# Minibinder edits against an Actibacterium HPt domain-containing protein

Target, the HPt domain-containing protein: MTGEITMMGTSGYDEKMQTAILAVRGRFVGSLAGRLEAMDRIMLQLEAGLVSDDALTHVAADAHKIRGLAKTLGFAELGELAGNVENAVNAFLAKTDAAPARAELFAMIDALLDQMDQVQSGD

Starting binder: SNIDFEKLSADQILEKLEKAKKKPAADDLLSIVAQIMIFLKNNSSEESFRAARFLAEETYEVLEKYDKPEDEELKQIGLSDLEIIFEKLDSQ

Backbone model:
């Protein structure tokens, strides 16, 4: 108790910042399980031939969020795959010349889900 | 372990903050706070400290006004993390 007045040095603040960064990273990783579950259900729907704009819009929204957070937090491959999926889904929904074939789109979504699973399981 | 966090310049962090201001989301703002911390771990010049203070003050202003009840916990985490940044900067 007496003498607990401590001037925190630079390394003390650096440790607090590192802990905070890792907590943000851990929260992001924790969010992937729910996203993975929801997107797995969408993939079952898509593979059954029930391709809806609402389902694909959900995929693009999740991909957009992952794209925006993953690289910051040290998940560069996850961020790249998410960006590819977001771009491909948006092109598919808009029927642009850059739109992938359905099978290509599903393969891209599968690759993203595989990487999400690797990240959330600590691989 | 050595995590390879994305290393952004102060200008790149500002660009992300300006985009987040248009449609604020708690997780995006918390990520920006983390990027300011990563920046400070990798940059220690007076110029960098001034840039980090500017970015942190701007982010604080956005978070302080953020009022979605479902995100209150994330908001408070972000404000607490910004206090760590200010304490670090004030100790320099």
């Amino acid at each position: 108790m007496t003498g607990e007045i401590t001037m925190m040095g630079t390394s003390g603040y650096d440790e607090k910042m590192q802990t905070a960064i890792l907590a943000v990273r851990g929260r992001f990783v924790g969010s992937l399980a729910g996203r993975l579950e929801a997107m797995d259900r969408i993939m079952l729907q898509l593979e059954a031939g029930l391709v809806s704009d609402d389902a694909l819009t959900h995929v693009a929204a999740d991909a957009h969020k992952i794209r925006g957070l993953a690289k910051t937090l040290g998940f560069a491959e996850l961020g790249e795959l998410a960006g590819n999926v977001e771009n491909a889904v948006n092109a598919f929904l808009a029927k642009t010349d850059a739109a992938p074939a359905r099978a290509e789109l599903f393969a891209m979504i599968d690759a993203l889900l595989d990487q999400m699973d690797q990240v959330q399981s600590g691989d | 372990s050595n995590i390879d966090f994305e290393k952004l310049s102060a200008d790149q962090i500002l660009e992300k903050l300006e985009k987040a201001k248009k449609k604020p989301a708690a997780d995006d703002l918390l990520s920006i706070v983390a990027q300011i911390m990563i920046f400070l771990k990798n940059n220690s010049s007076e110029e960098s400290f001034r840039a980090a203070r500017f970015l942190a003050e701007e982010t604080y202003e956005v978070l302080e006004k953020y009022d979605k009840p479902e995100d209150e916990e994330l908001k408070q985490i972000g404000l607490s993390d910004l206090e760590i940044i200010f304490e670090k900067l004030d100790s320099q």

All structures and binding effects described here were computed, and none were measured.

Mutant 1. With Glu6→Gln on the binder, predicted affinity matched the starting design, which remained the template (the best design so far). Gln6, in a loop, still lay against target Lys71 and Thr72 but kept only the backbone hydrogen bonding to Thr72. The negative charge appeared dispensable.

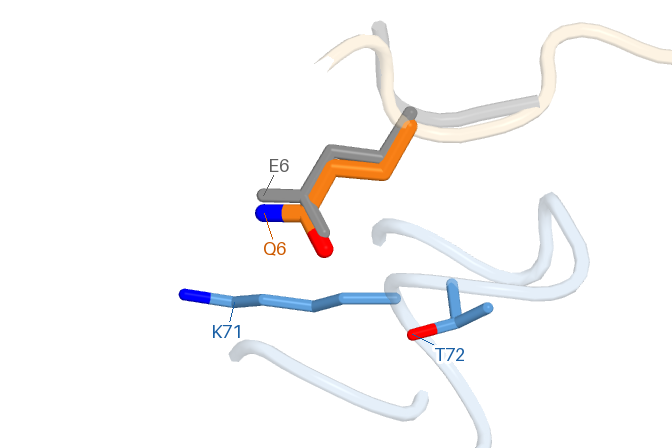
Glu6→Gln beside target Lys71 and Thr72, with the old side chain gray, the new one orange and target residues blue. Throughout, dashed lines are the polar contacts of just the one model drawn; a bond that most other predictions lack is treated as absent in the text.

Mutant 2. According to the structural model, Glu6→Asp/Asp28→Lys decreased binding. Asp6 stayed against target Lys71 and Thr72 without hydrogen bonding. In helix 2, Lys28 gave up the salt bridge to target Lys65, and binder Asp27 stopped packing there. Placing a positive charge near a lysine may have been costly.

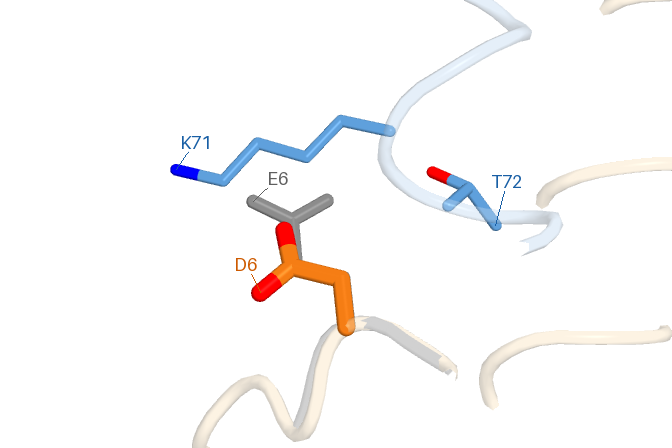
Glu6→Asp beside target Lys71 and Thr72.

Mutant 3. For predicted binding, Leu30→Arg was very harmful. Leu30 in helix 2 had rested on target Val24, whereas arginine brought its charge close to target Arg27. Binder Asp27 and Asp28 also lost their salt bridges to target Lys65. Trading hydrophobic contact for repulsion probably explained the drop.

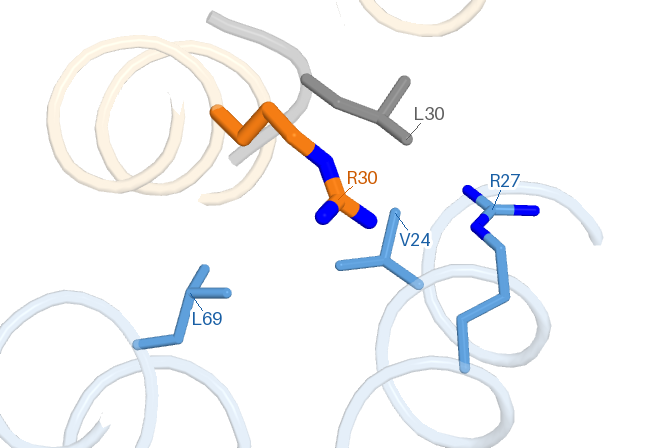
Leu30→Arg near target Val24, Arg27 and Leu69.

Mutant 4. With Ile38→Val, predicted affinity fell far below the template's. The shorter helix 2 side chain only grazed target Ile21, and binder Ala34 came off target Val24. New contact between binder Ser31 and target Leu69 did not compensate, suggesting that this hydrophobic patch needed isoleucine's reach.

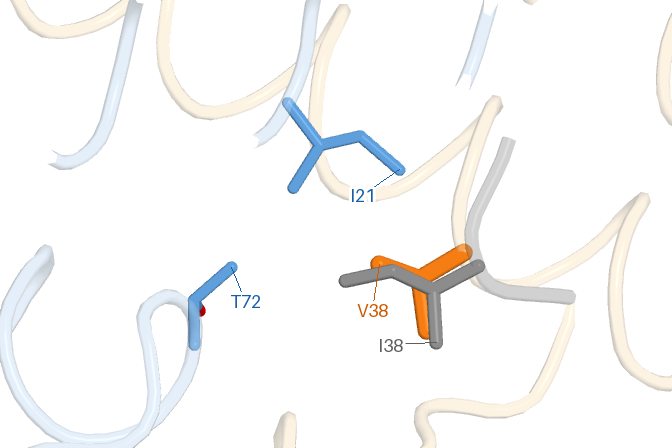
Ile38→Val near target Ile21 and Thr72.

Mutant 5. In the model, Ile77→Phe/Asp81→Trp sharply decreased binding. Both helix 4 positions went from marginal contact to packing, Phe77 on target Arg27 and Trp81 on target Ala20, Ile21 and Val24. However, binder Leu30 lost Val24, and the salt bridges to target Lys65 disappeared. The rings may have crowded helix 2 out of place.

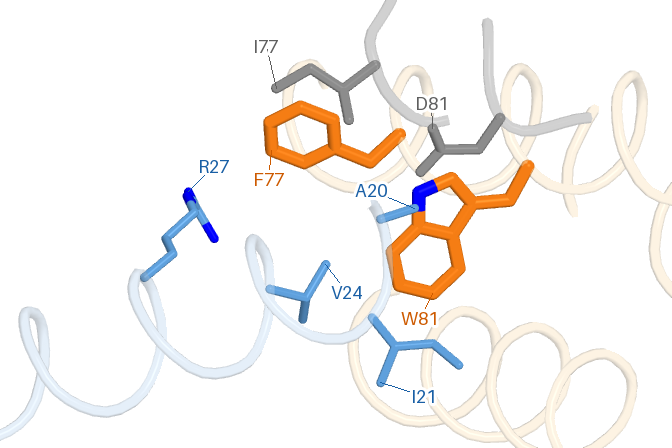
Ile77→Phe/Asp81→Trp with target Ala20, Ile21, Val24 and Arg27.

Mutant 6. For modelled binding, Phe5→Ile/Lys41→Glu was highly damaging. Phe5 in the loop had covered target Ile21 and Leu73, which isoleucine failed to do. Glu41 in helix 2 lost the hydrogen bond to target Gln18. The binder's contacts also shifted from target Lys65 toward His64, Gly68 and Leu69. Either edit could have caused the decline.

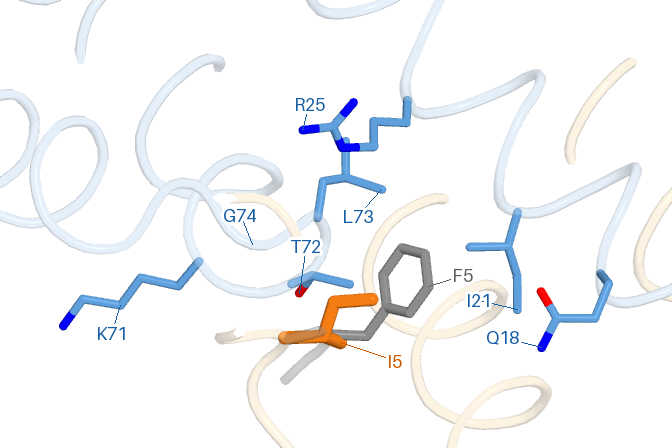
Phe5→Ile near target Ile21, Thr72, Leu73 and Gly74.

Mutant 7. With Glu6→Ile/Asp28→Glu, predicted affinity dropped steeply, and no reliable binding arrangement emerged. Position 28 kept its charge, while position 6 became hydrophobic and branched, perhaps a poor match for target Lys71 and Thr72. There were no dependable contacts to test that idea.

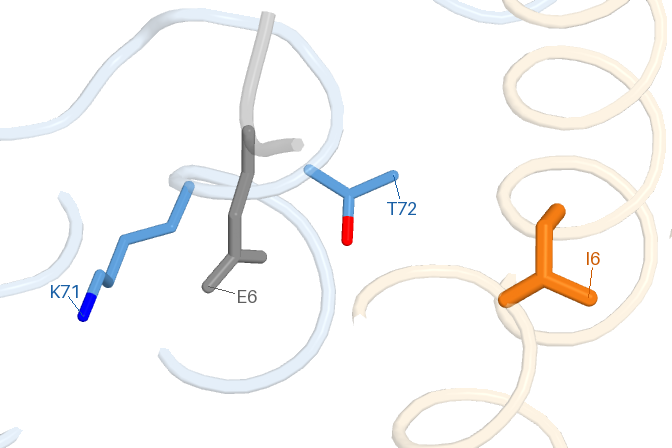
Glu6→Ile overlaid on the template's pose, beside target Lys71 and Thr72.

Mutant 8. According to the model, Glu6→Asp left binding essentially unaffected, and the template was retained. Asp6 kept the packing on target Lys71 and Thr72 and backbone hydrogen bonding to Thr72. This implicated Asp28→Lys, alone or in combination, in the decline of mutant 2.

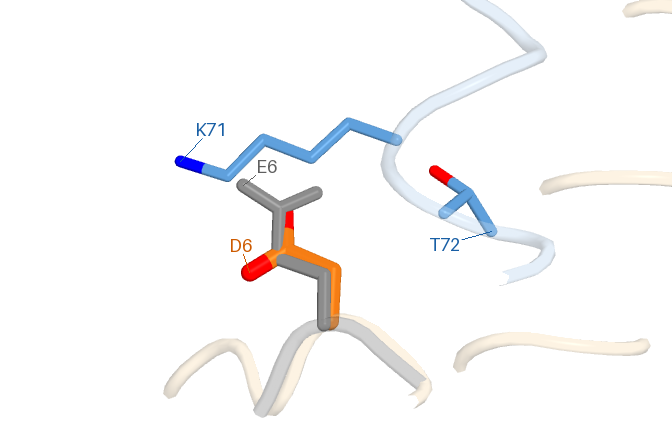
Glu6→Asp next to target Lys71 and Thr72.

Mutant 9. For predicted binding, Phe5→Val/Ile77→Asp was severely harmful, leaving the binder's placement uncertain. Valine removed the ring that had covered target Ile21 and Leu73, while Ile77 had only brushed target Arg27. The parallel with mutant 6 suggested that position 5 needed bulk, although neither mutant isolated it.

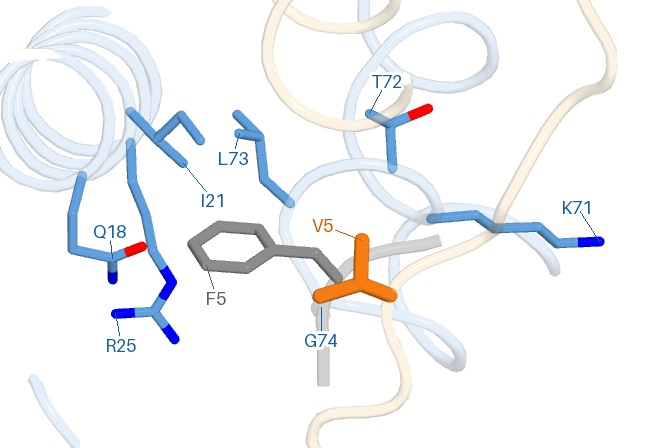
Phe5→Val near target Ile21, Thr72 and Leu73.

Mutant 10. With Lys41→Gln, predicted affinity was level with the template's, and the edit was not kept. Glutamine preserved the hydrogen bond to target Gln18, so a neutral polar side chain seemed sufficient there.

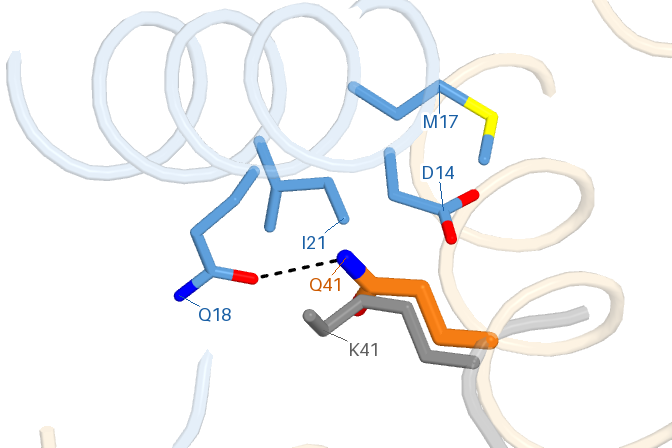
Lys41→Gln near target Asp14, Met17, Gln18 and Ile21.

Mutant 11. In the model, Glu73→Gly made little difference to binding and was not adopted. This helix 4 residue gave up only a glancing contact with target Arg27. Binder Asp27 and Asp28 lost their salt bridges to target Lys65, while Asp28 hydrogen-bonded to target His64 and binder Ser31 engaged target Gly68 and Leu69. Those salt bridges thus appeared replaceable.

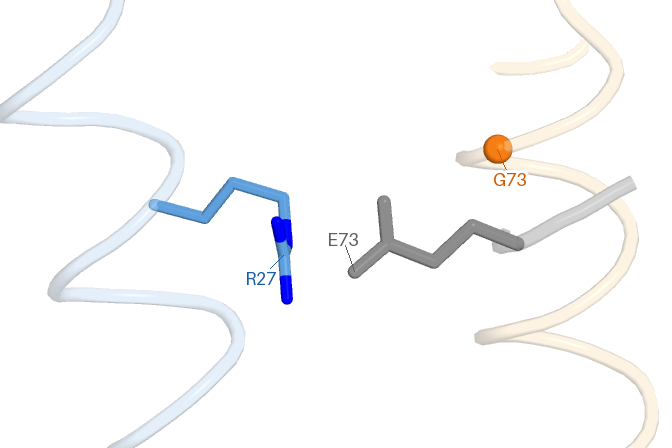
Glu73→Gly beside target Arg27.

Mutant 12. For computed binding, Leu40→Lys/Lys41→Glu was strongly detrimental. Leu40 in helix 2 had packed against target Met17, but lysine found no stable partner. Glu41 left target Gln18 for Tyr13. Lost hydrophobic packing and an acid near target Asp14 were both plausible causes.

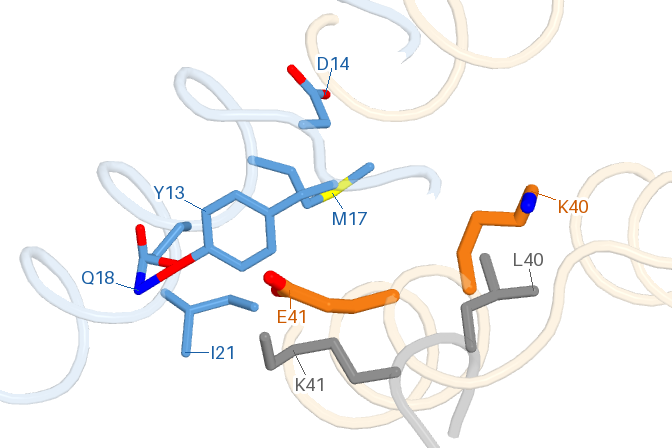
Leu40→Lys/Lys41→Glu near target Tyr13, Asp14, Met17 and Gln18.

Mutant 13. With Glu6→Val/Leu40→Tyr, predicted affinity was far lower, and the complex could not be modelled with confidence. Valine removed a polar side chain beside target Lys71 and Thr72, and tyrosine may have been too large against target Met17. Their effects could not be separated.

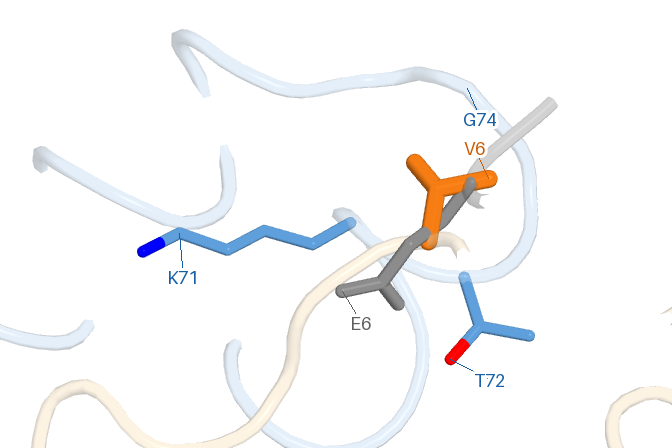
Glu6→Val near target Lys71, Thr72 and Gly74.

Mutant 14. According to the model, Phe5→Tyr/Leu74→Met increased binding, and this mutant became the template. Tyr5 kept an aromatic ring on target Ile21 and Leu73. In helix 4, Met74 made less contact with target Arg27 than leucine had. The shift from target Lys65 toward His64, Gly68 and Leu69 recurred, but it had brought no gain in mutant 11. The contacts did not clearly explain the improvement or assign it to either edit.

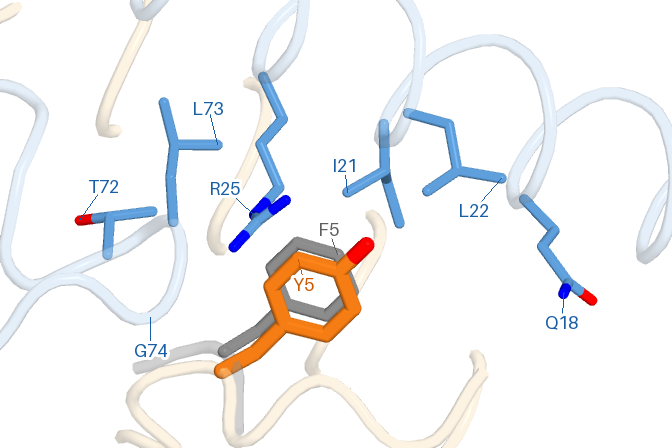
Phe5→Tyr near target Ile21, Arg25 and Leu73.

Mutant 15. For predicted binding, Met37→Arg/Met74→Asn was very harmful, and no trustworthy pose resulted. Met37 in helix 2 had lain across target Met17, Ala20 and Ile21, whereas Met74 was peripheral. Forcing a charge onto that nonpolar surface was the likelier cause, though it was not tested alone.

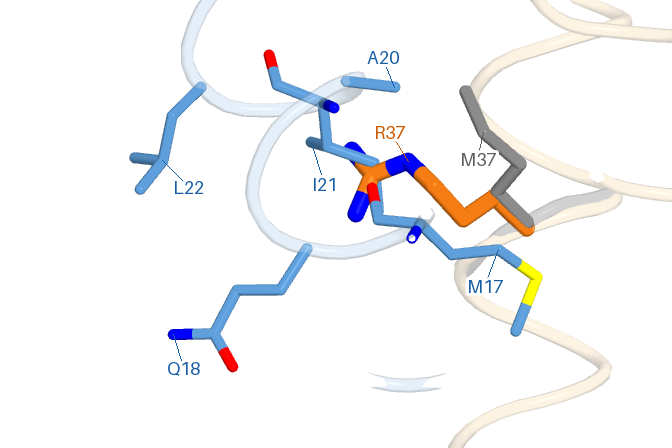
Met37→Arg overlaid on the template's pose, near target Met17, Ala20 and Ile21.

Mutant 16. With Glu6→Phe/Asp28→Tyr, predicted affinity fell far below the template's, with no dependable docked structure. In this template, Glu6 formed a salt bridge with target Lys71 and hydrogen-bonded to Thr72, while Asp28 hydrogen-bonded to target His64. Large rings may have suited one or both of these polar sites poorly.

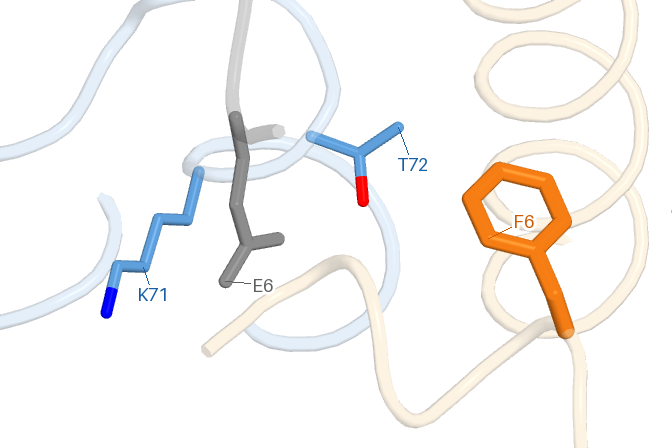
Glu6→Phe overlaid on the template's pose, beside target Lys71 and Thr72.

Mutant 17. In the model, Ala25→Trp increased binding, and the edit was carried into the template. Ala25, in the loop before helix 2, had made no lasting contact. Tryptophan packed against target Ala61, His64 and Lys65. Binder Asp28 also gained packing on His64, and binder Lys41 hydrogen-bonded to target Gln18. The broad ring probably helped by covering unused surface without displacing other residues.

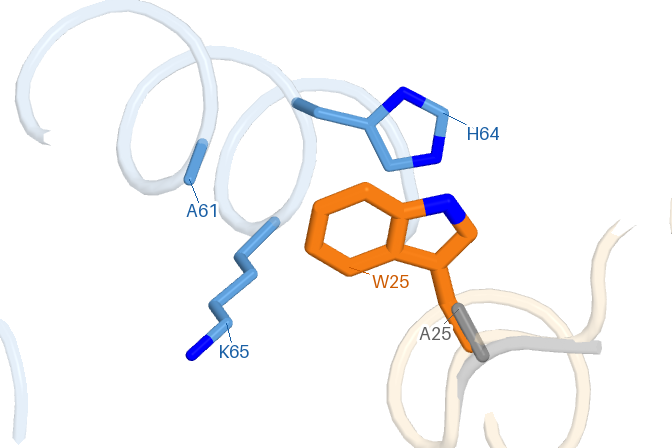
Ala25→Trp with target Ala61, His64 and Lys65.

Mutant 18. For predicted binding, Gln35→His/Lys88→Phe was of little consequence, and the template stood. His35 in helix 2 preserved packing and hydrogen bonding with target Thr72, although binder Glu6, Lys16 and Ser31 lost hydrogen bonds to it. Phe88 in helix 4 still lay on target Tyr13 and Met17 but gave up the salt bridge to Asp14. The retained packing may have been enough.

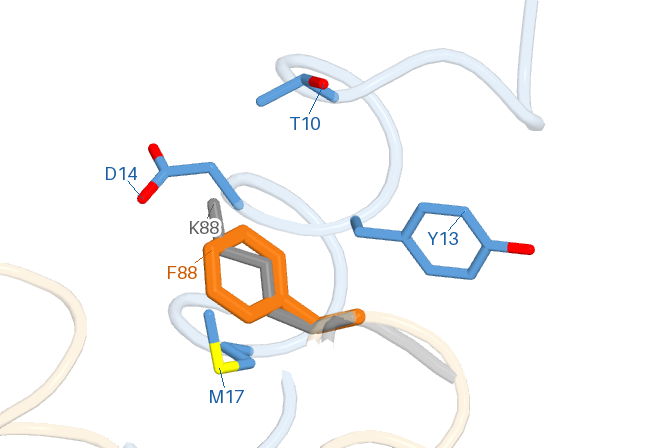
Lys88→Phe near target Thr10, Tyr13, Asp14 and Met17.

The best design was mutant 17, carrying Phe5→Tyr/Ala25→Trp/Leu74→Met. It had a confidently modelled interface and was predicted to bind far better than the starting binder.

Final binder: SNIDYEKLSADQILEKLEKAKKKPWADDLLSIVAQIMIFLKNNSSEESFRAARFLAEETYEVLEKYDKPEDEEMKQIGLSDLEIIFEKLDSQ

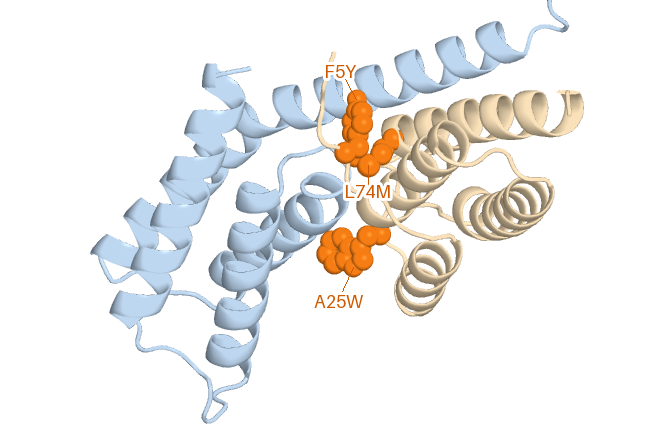
The final complex, with the target pale blue, the binder pale orange and side chains that differ from the start as orange spheres.

The predictions favored a binder that covered the target's hydrophobic stretch from Met17 to Val24, using nonpolar Leu30, Met37, Ile38 and Leu40, with an aromatic ring at position 5 against target Ile21 and Leu73. Tryptophan at binder position 25 extended the interface onto target Ala61, His64 and Lys65, and was the only edit shown to help on its own.

Around that core, the predictions favored polar binder residues: Glu, Gln or Asp at 6 and Gln or His at 35 for target Thr72, Asp at 28 for target His64, and Lys or Gln at 41 for target Gln18. Binder position 88 accepted Lys or Phe against target Tyr13 and Met17, and individual salt bridges seemed expendable.

The clearest things to avoid were arginine at binder position 30 and shortening Ile38. On the weaker evidence of paired edits, the predictions also disfavored charges at 37 or 40, lysine at 28, glutamate at 41, smaller aliphatic residues at 5, hydrophobic residues at 6, and large rings at 77 and 81 together.